# Mutating a minibinder against a rosid AMP-binding enzyme C-terminal domain-containing protein

Target sequence: MQVPPAELEHLLHTNPEIDDVAVVPYPDEEAGQIPMAFVVRKPGSNITAAQVMEFVAEQVSPYKKIRRVSFINSIPKSPSGKILRRELVAYALSNGSSKL

Starting binder: MPRAMRMFLEDLMEIHFSEVFDEYLRETPEPNADDFMRVLEEEWERLFVSNLSSELVKRWAREYFREVRDELERLFLRELRAQ

Modelled complex:
Amino acid sequence: MQVPPAELEHLLHTNPEIDDVAVVPYPDEEAGQIPMAFVVRKPGSNITAAQVMEFVAEQVSPYKKIRRVSFINSIPKSPSGKILRRELVAYALSNGSSKL
Amino acid sequence: MPRAMRMFLEDLMEIHFSEVFDEYLRETPEPNADDFMRVLEEEWERLFVSNLSSELVKRWAREYFREVRDELERLFLRELRAQ
């Protein structure tokens, strides 16, 4: 599945319950990799993983769907402000059950 | 190695190279291809290989790095010139 992370990130940033987001590849036995979102909730938000996935699913074609969500306190960034996606992938691999 | 695993490793390496390159140039006044490739491989081991679920999958990730090593070194030199 080849969905650019930026498209999904831009979409998620339009959600008023979301403070920050990063999308990374996560391994999948059939697709090779699927989009996974790391979401920082706005203070006071109770948005759930299911609600995040539904928000995206309503607005994209089926192959662009976010299929895994994790909530974190902040998105790791370089000194220049770029998302450090490899740290998020490492976190996902260490905490998740990989199907590969 | 399964096609699914290779596709994931390809996407992961694109991210990995880009982020290591940026950090390396920021921290290294006199960049060196041999030194960069050492750092790239060490970080690949630390962040990804160490977190994979089985020795077979770890072996595939290491094989992938070896397969693309020369290409990555050439990419480093090209990207360094573009600075």
């Amino acid at each position: 599945m080849q969905v650019p992370p930026a498209e999904l990130e831009h979409l998620l940033h339009t959600n008023p319950e979301i403070d920050d987001v990063a999308v990374v590849p996560y391994p999948d036995e059939e697709a090779g990799q699927i989009p996974m979102a790391f979401v920082v909730r706005k203070p006071g938000s109770n948005i759930t993983a299911a609600q995040v996935m539904e928000f995206v699913a309503e607005q994209v074609s089926p192959y662009k769907k976010i299929r895994r969500v994790s909530f974190i306190n902040s998105i790791p960034k370089s000194p220049s402000g770029k998302i450090l996606r490899r740290e998020l992938v490492a976190y996902a691999l260490s905490n998740g059950s990989s199907k590969l | 190695m399964p096609r699914a695993m290779r596709m994931f490793l390809e996407d992961l390496m694109e991210i990995h190279f880009s982020e290591v390159f940026d950090e390396y140039l920021r921290e290294t006044p006199e960049p060196n291809a041999d030194d960069f490739m050492r750092v790239l491989e060490e970080e690949w081991e630390r962040l990804f290989v160490s977190n994979l679920s089985s020795e077979l999958v770890k072996r595939w990730a290491r094989e992938y790095f070896r397969e693309v090593r020369d290409e990555l070194e050439r990419l480093f030199l090209r990207e360094l010139r573009a600075q």

All structures and binding effects here are computed estimates that only experiments could confirm.

## Design 1: D22Q

The starting binder is the first working design, the baseline for comparison. In its first helix, D22 forms a salt bridge with target K82. Replacing it with glutamine is predicted to be very harmful, and the mutation is dropped. Q22 only grazes K82, and binder E23 loses its salt bridge to target R86. These losses may contribute, but do not fully explain so large a decline.

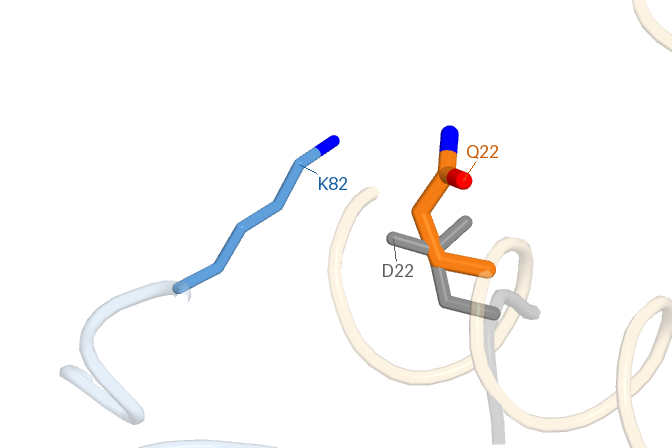
D22Q beside target K82, with the old side chain in gray, the new one in orange and target residues in blue. Here and below, any dashes link polar atoms that lie close in one sampled model; a bond that most other predictions lack is treated as absent in the text.

## Design 2: F8N/E19Y

Binder F8 rests against target P25, Y26, P27 and Q33. Binder E19 lies against L84 and R86, hydrogen-bonds to the backbone of R85 and R86, and forms a salt bridge with R86. Mutating both is predicted to be very harmful, so neither change is kept. The binder cannot be placed reliably, perhaps because it loses an aromatic surface and a charged anchor at once.

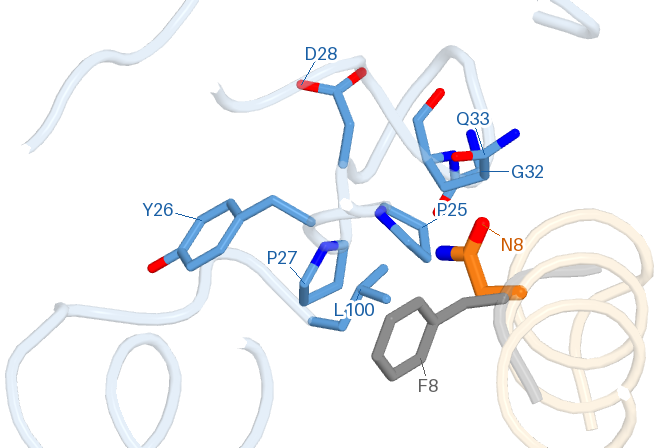
F8N, overlaid on the earlier pose, near target P25, Y26, P27 and Q33.

## Design 3: M5F/V20N

In the first helix, M5 touches target L100 and V20 touches target R86. The pair of mutations is predicted to be helpful, giving a new working design. F5 finds no consistent partner, while N20 hydrogen-bonds to R86. Binder E43 loses its salt bridge to R86, but binder R46 also no longer sits near that like charge. The new bond and reduced repulsion may help, though neither mutation can be credited alone.

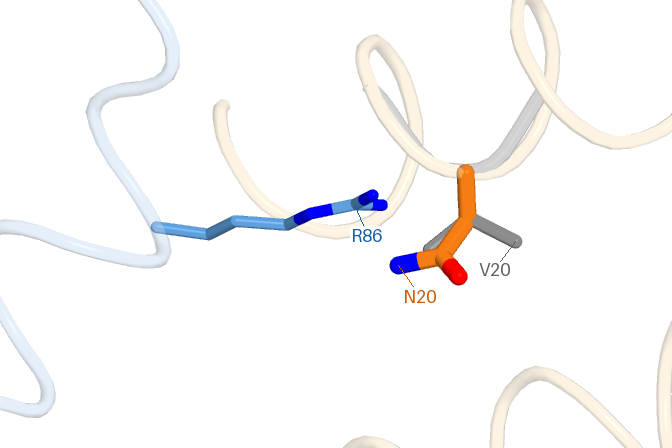
V20N beside target R86.

## Design 4: H16F/V57Y

Binder H16 makes no lasting target contact, and V57, in the third helix, just brushes target L100. This combination is predicted to be helpful and becomes the working design.

F16 now lies against R86 and Y57 against L100. Binder L52 also reaches L100, S53 forms a backbone hydrogen bond with it, and E43 regains its salt bridge to R86. In exchange, N20 loses its hydrogen bond and binder F48 leaves R86 and V89. Aromatic rings can cover both arginine and leucine side chains, so added burial is a plausible source of the joint gain.

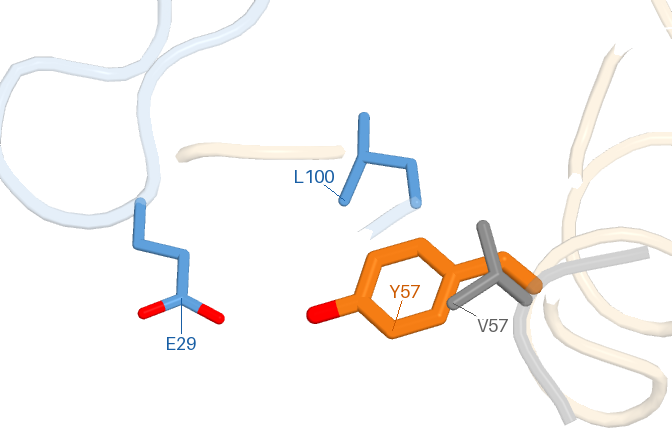
V57Y with target E29 and L100.

## Design 5: E19L/L47I

Binder E19 grips the target's L84–R86 stretch, while L47, in the second helix, contacts R86 and A90. Changing both is predicted to be very harmful, and the working design stands. No dependable pose emerges. Leucine cannot supply glutamate's charge or side-chain hydrogen bonds, a likely problem, although isoleucine's different branching could also contribute.

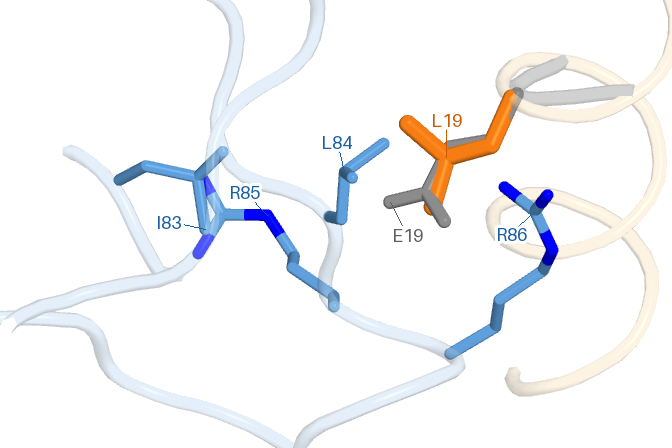
E19L, overlaid on the earlier pose, beside target I83 through R86.

## Design 6: E19L/L47F

Leucine again replaces the E19 that bonds to target R85 and R86, and phenylalanine replaces the L47 lying against R86 and A90. This pairing is also predicted to be very harmful and is discarded. The binder's placement is again uncertain. Suspicion falls on the shared E19L, but both designs disturb position 47 too.

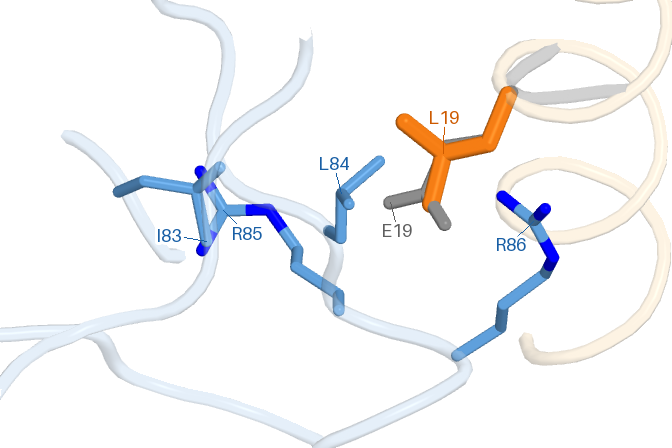
E19L from this design, overlaid on the earlier pose, with target I83 through R86.

## Design 7: D11T

Binder D11 touches target Q2 and Q33, hydrogen-bonding to the latter. Threonine here is predicted to be helpful and joins the working design. T11 keeps a hydrogen bond to Q33 and trades the Q2 contact for P25. Threonine probably suits this partly nonpolar spot because it offers a hydroxyl for the glutamine and a methyl group for the proline, with no charge to bury.

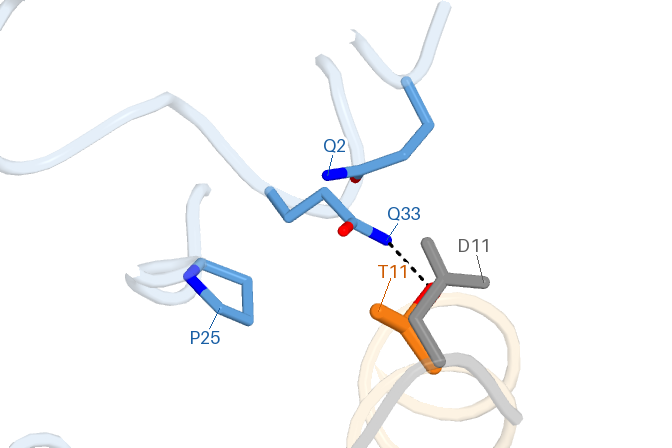
D11T among target Q2, P25 and Q33.

## Design 8: N51K

At the end of the second helix, N51 sits against target S94. Lysine is predicted to be harmless, but brings no gain and is not adopted. K51 contacts A90 and L93 instead, apparently exchanging one modest contact patch for another.

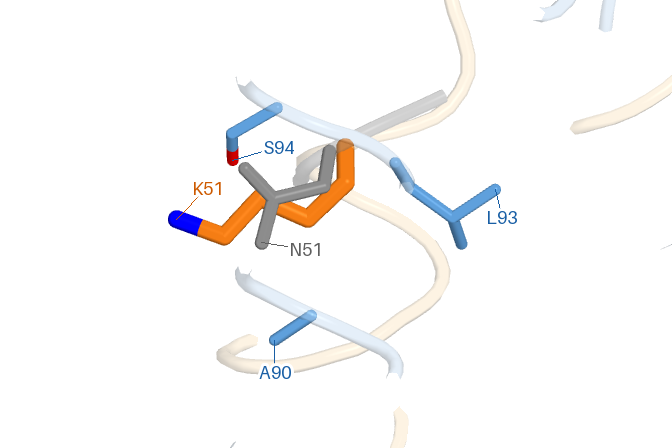
N51K near target A90, L93 and S94.

## Design 9: M7N/E19I

Binder M7 skims target A31 and Q33, whereas E19 bonds to R85 and R86. The double mutation is predicted to be very harmful and is set aside. It yields no trustworthy pose. Since M7 contributes little contact, putting a nonpolar residue in place of E19 is the likelier cause.

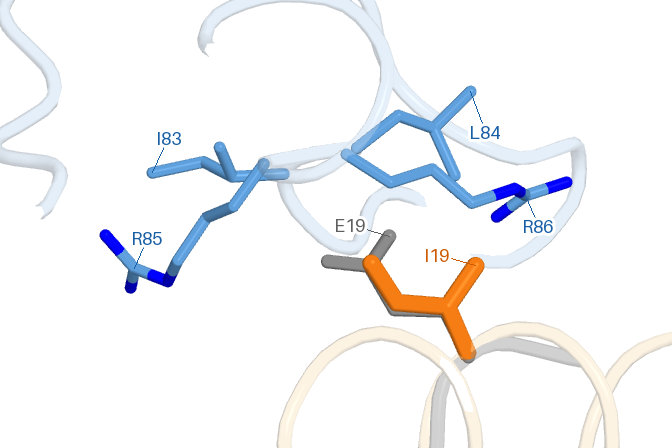
E19I, overlaid on the earlier pose, beside target I83 through R86.

## Design 10: F8M/L47K

Binder F8 covers target P25 through P27, and L47 spans R86 and A90. Together, these mutations are predicted to be very harmful, leaving the working design unchanged. The binder has no well-defined position. Methionine lacks the flat ring that suits prolines, and lysine brings positive charge toward R86, so either could be responsible.

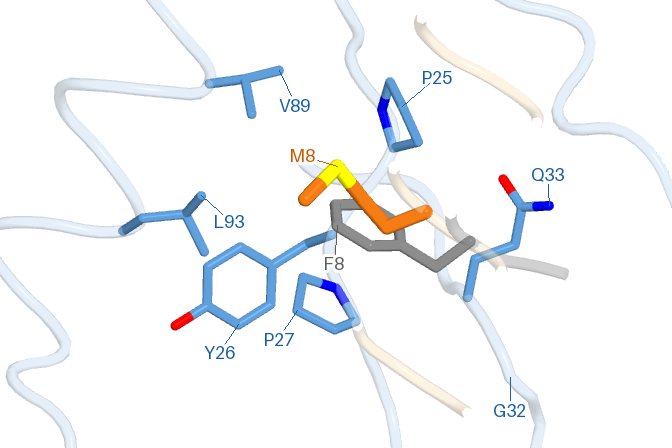
F8M with nearby target residues, including P25, Y26 and P27.

## Design 11: E19K

This time E19, with its backbone hydrogen bonds and salt bridge at target R85 and R86, is mutated alone. The charge reversal is predicted to be very harmful and is not kept. One mutation is enough to leave the pose unresolved. Like tyrosine, leucine and isoleucine, lysine lacks the carboxylate that can accept backbone hydrogen bonds while pairing with arginine, which suggests a common cause.

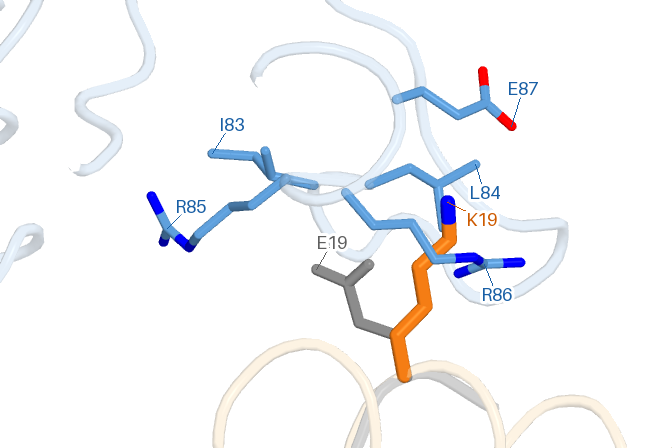
E19K, overlaid on the earlier pose, beside target I83 through E87.

## Design 12: A4M/D22N

Binder A4 lightly touches target D28, E29 and G32, and D22 pairs with K82. The two mutations are predicted to be harmless overall, and the working design stays. M4 settles against A31 and G32, while N22 hardly reaches K82. The salt bridge is therefore dispensable here, unless M4 compensates. The contacts do not settle why D22Q fares so differently in the starting binder.

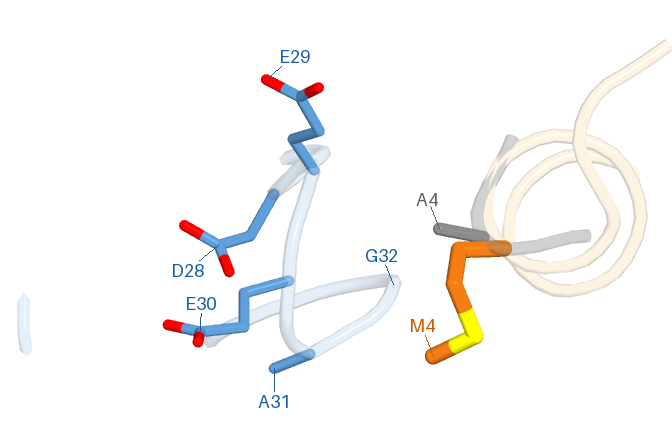
A4M beside the target loop from D28 to G32.

## Design 13: L47F

Binder L47, lying against target R86 and A90, now becomes phenylalanine on its own. The mutation is predicted to be harmful and is dropped. F47 keeps A90 but contacts E87 in place of R86, suggesting that the ring fits less well than leucine. The decline is milder than with E19L/L47F, which further implicates E19L.

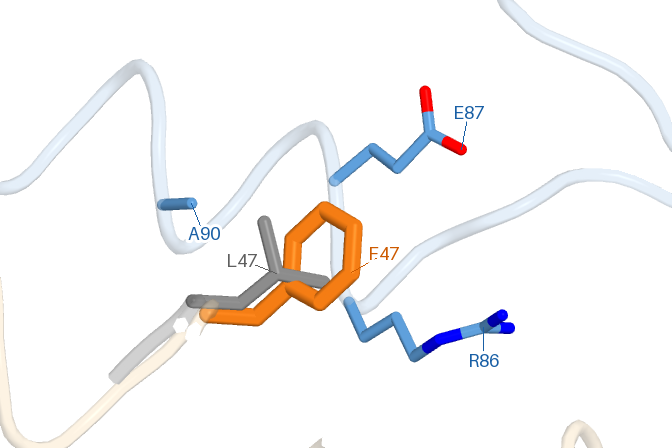
L47F near target R86, E87 and A90.

## Design 14: R26I/S53V

Binder R26 leans on target P79. S53, in a binder loop, hydrogen-bonds to the backbone of target K99 and L100. Replacing both is predicted to be harmless, with no advantage to carry forward. I26 has no stable contact, and V53 retains just the backbone-to-backbone bond with L100. That bond needs no particular side chain, which may explain the tolerance.

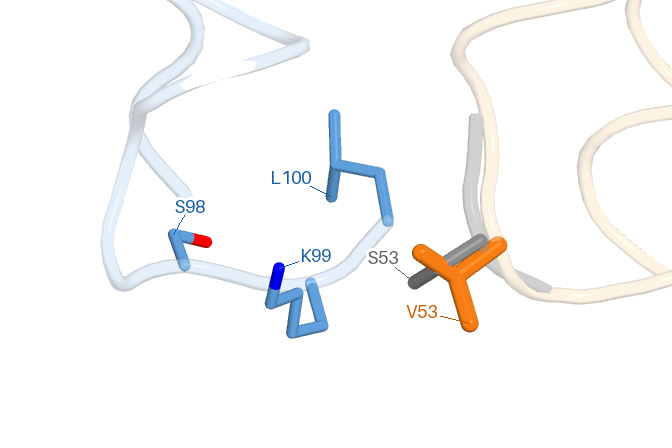
S53V beside target S98, K99 and L100.

## Design 15: F16L/L47V

Binder F16 and L47 both press on target R86, with L47 also reaching A90. Shrinking them is predicted to be harmful, so both stay as they were. L16 and V47 still touch R86, but the A90 contact disappears. Binder R46 pairs with target E87 yet approaches the like charge of R86, and F8 takes over L93 from F48. Poorer filling around R86 may be the cost, though the mutations' shares are unknown.

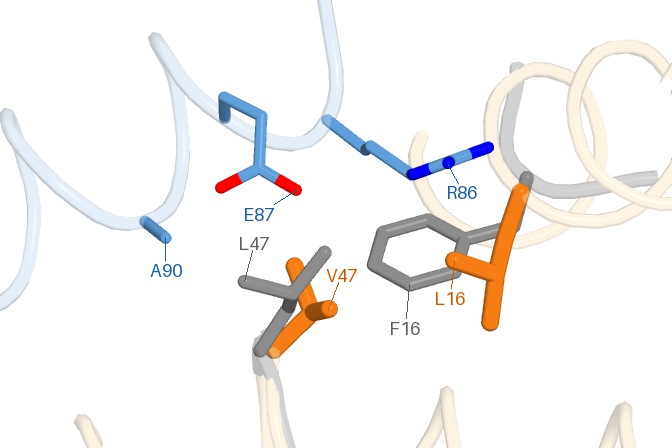
L47V and F16L around target R86, E87 and A90.

## Design 16: E43D

In the second helix, E43 forms a salt bridge with target R86. Shortening it to aspartate is predicted to be harmless, and the working design keeps glutamate. D43 preserves the bridge and nestles against R86, so either length seems to serve.

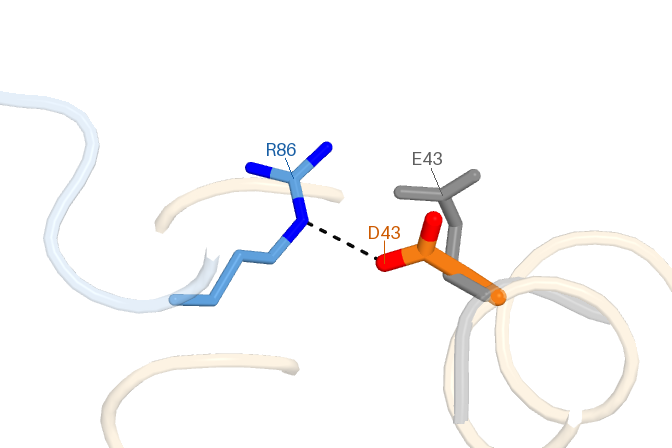
E43D beside target R86.

## Design 17: M7H/E43P

Binder M7 grazes target A31 and Q33, while E43 pairs with R86. This pair of mutations is predicted to be harmless but is not adopted. H7 barely reaches Q33, P43 makes no regular contact, and binder S54 loses a backbone bond to L100. New hydrogen bonds to R86 from N20 and E19, plus an F8 contact with Q33, may offset the losses.

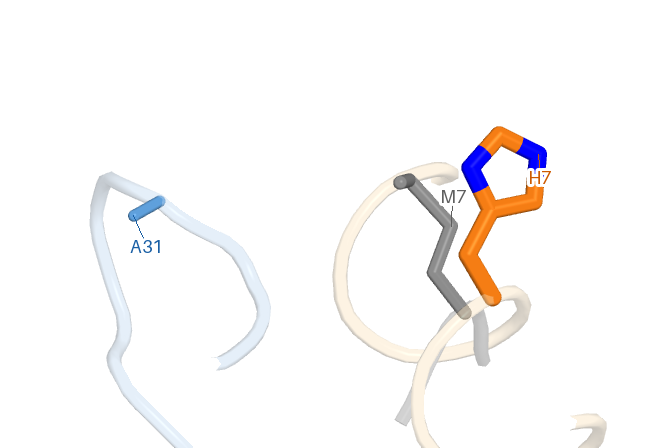
M7H near target A31.

## Design 18: R26K

Binder R26 rests on target P79. Lysine is predicted to be harmless, leaving the working design as it is. K26 gives up P79 and only brushes S80, suggesting that this peripheral contact matters little.

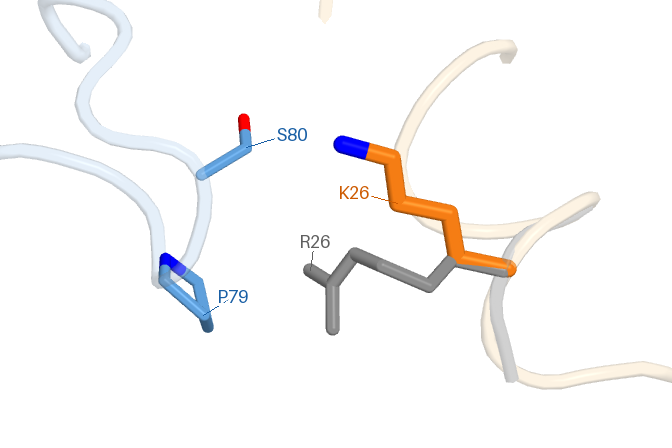
R26K near target P79 and S80.

## Design 19: M7L/L47F

Binder M7 sits loosely by target A31 and Q33, and L47 contacts R86 and A90. The combination is predicted to be harmful and is discarded. L7 skims Q2 and Q33, and binder N51 gains L93. F47 again trades R86 for E87, so it probably accounts for the decline, as it does alone.

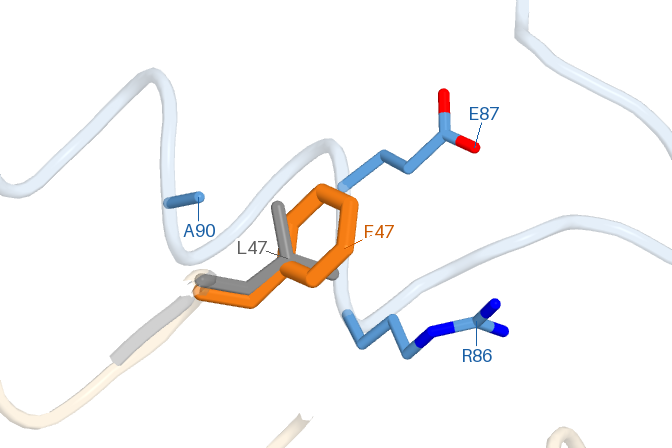
L47F from this design with target R86, E87 and A90.

## The resulting binder

The best design is design 7, carrying M5F/D11T/H16F/V20N/V57Y. It has a confidently modelled interface and is predicted to be a large improvement on the start.

Final sequence: MPRAFRMFLETLMEIFFSENFDEYLRETPEPNADDFMRVLEEEWERLFVSNLSSELYKRWAREYFREVRDELERLFLRELRAQ

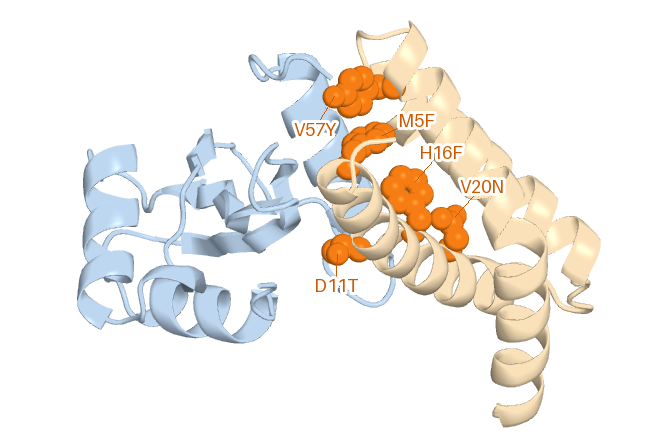
The final complex, with the target in pale blue, the binder in pale orange and side chains that differ from the start as orange spheres.

## What this target wants

Above all, the predictions favor glutamate at binder position 19, bonding to the backbone of target R85 and R86 and pairing with R86's charge. Nonpolar side chains surround this anchor: I15 and F16 against R86, and L47 across R86 and A90. Leucine is preferred to phenylalanine at 47.

On one flank, the predictions favor an aromatic F8 over target P25 through P27, though it is only ever mutated alongside another residue, and a small, uncharged hydrogen-bonding T11 by P25 and Q33. On the other, binder F5, L52 and Y57 gather around target L100, with backbone bonds from positions 53 and 54.

Binder positions 4, 7, 26, 43 and 51 and the side chain at 53 appear more forgiving. The changes to avoid are removing the carboxylate at 19, enlarging 47, shrinking 16 and 47 together, replacing F8 and L47 together, and placing glutamine at 22.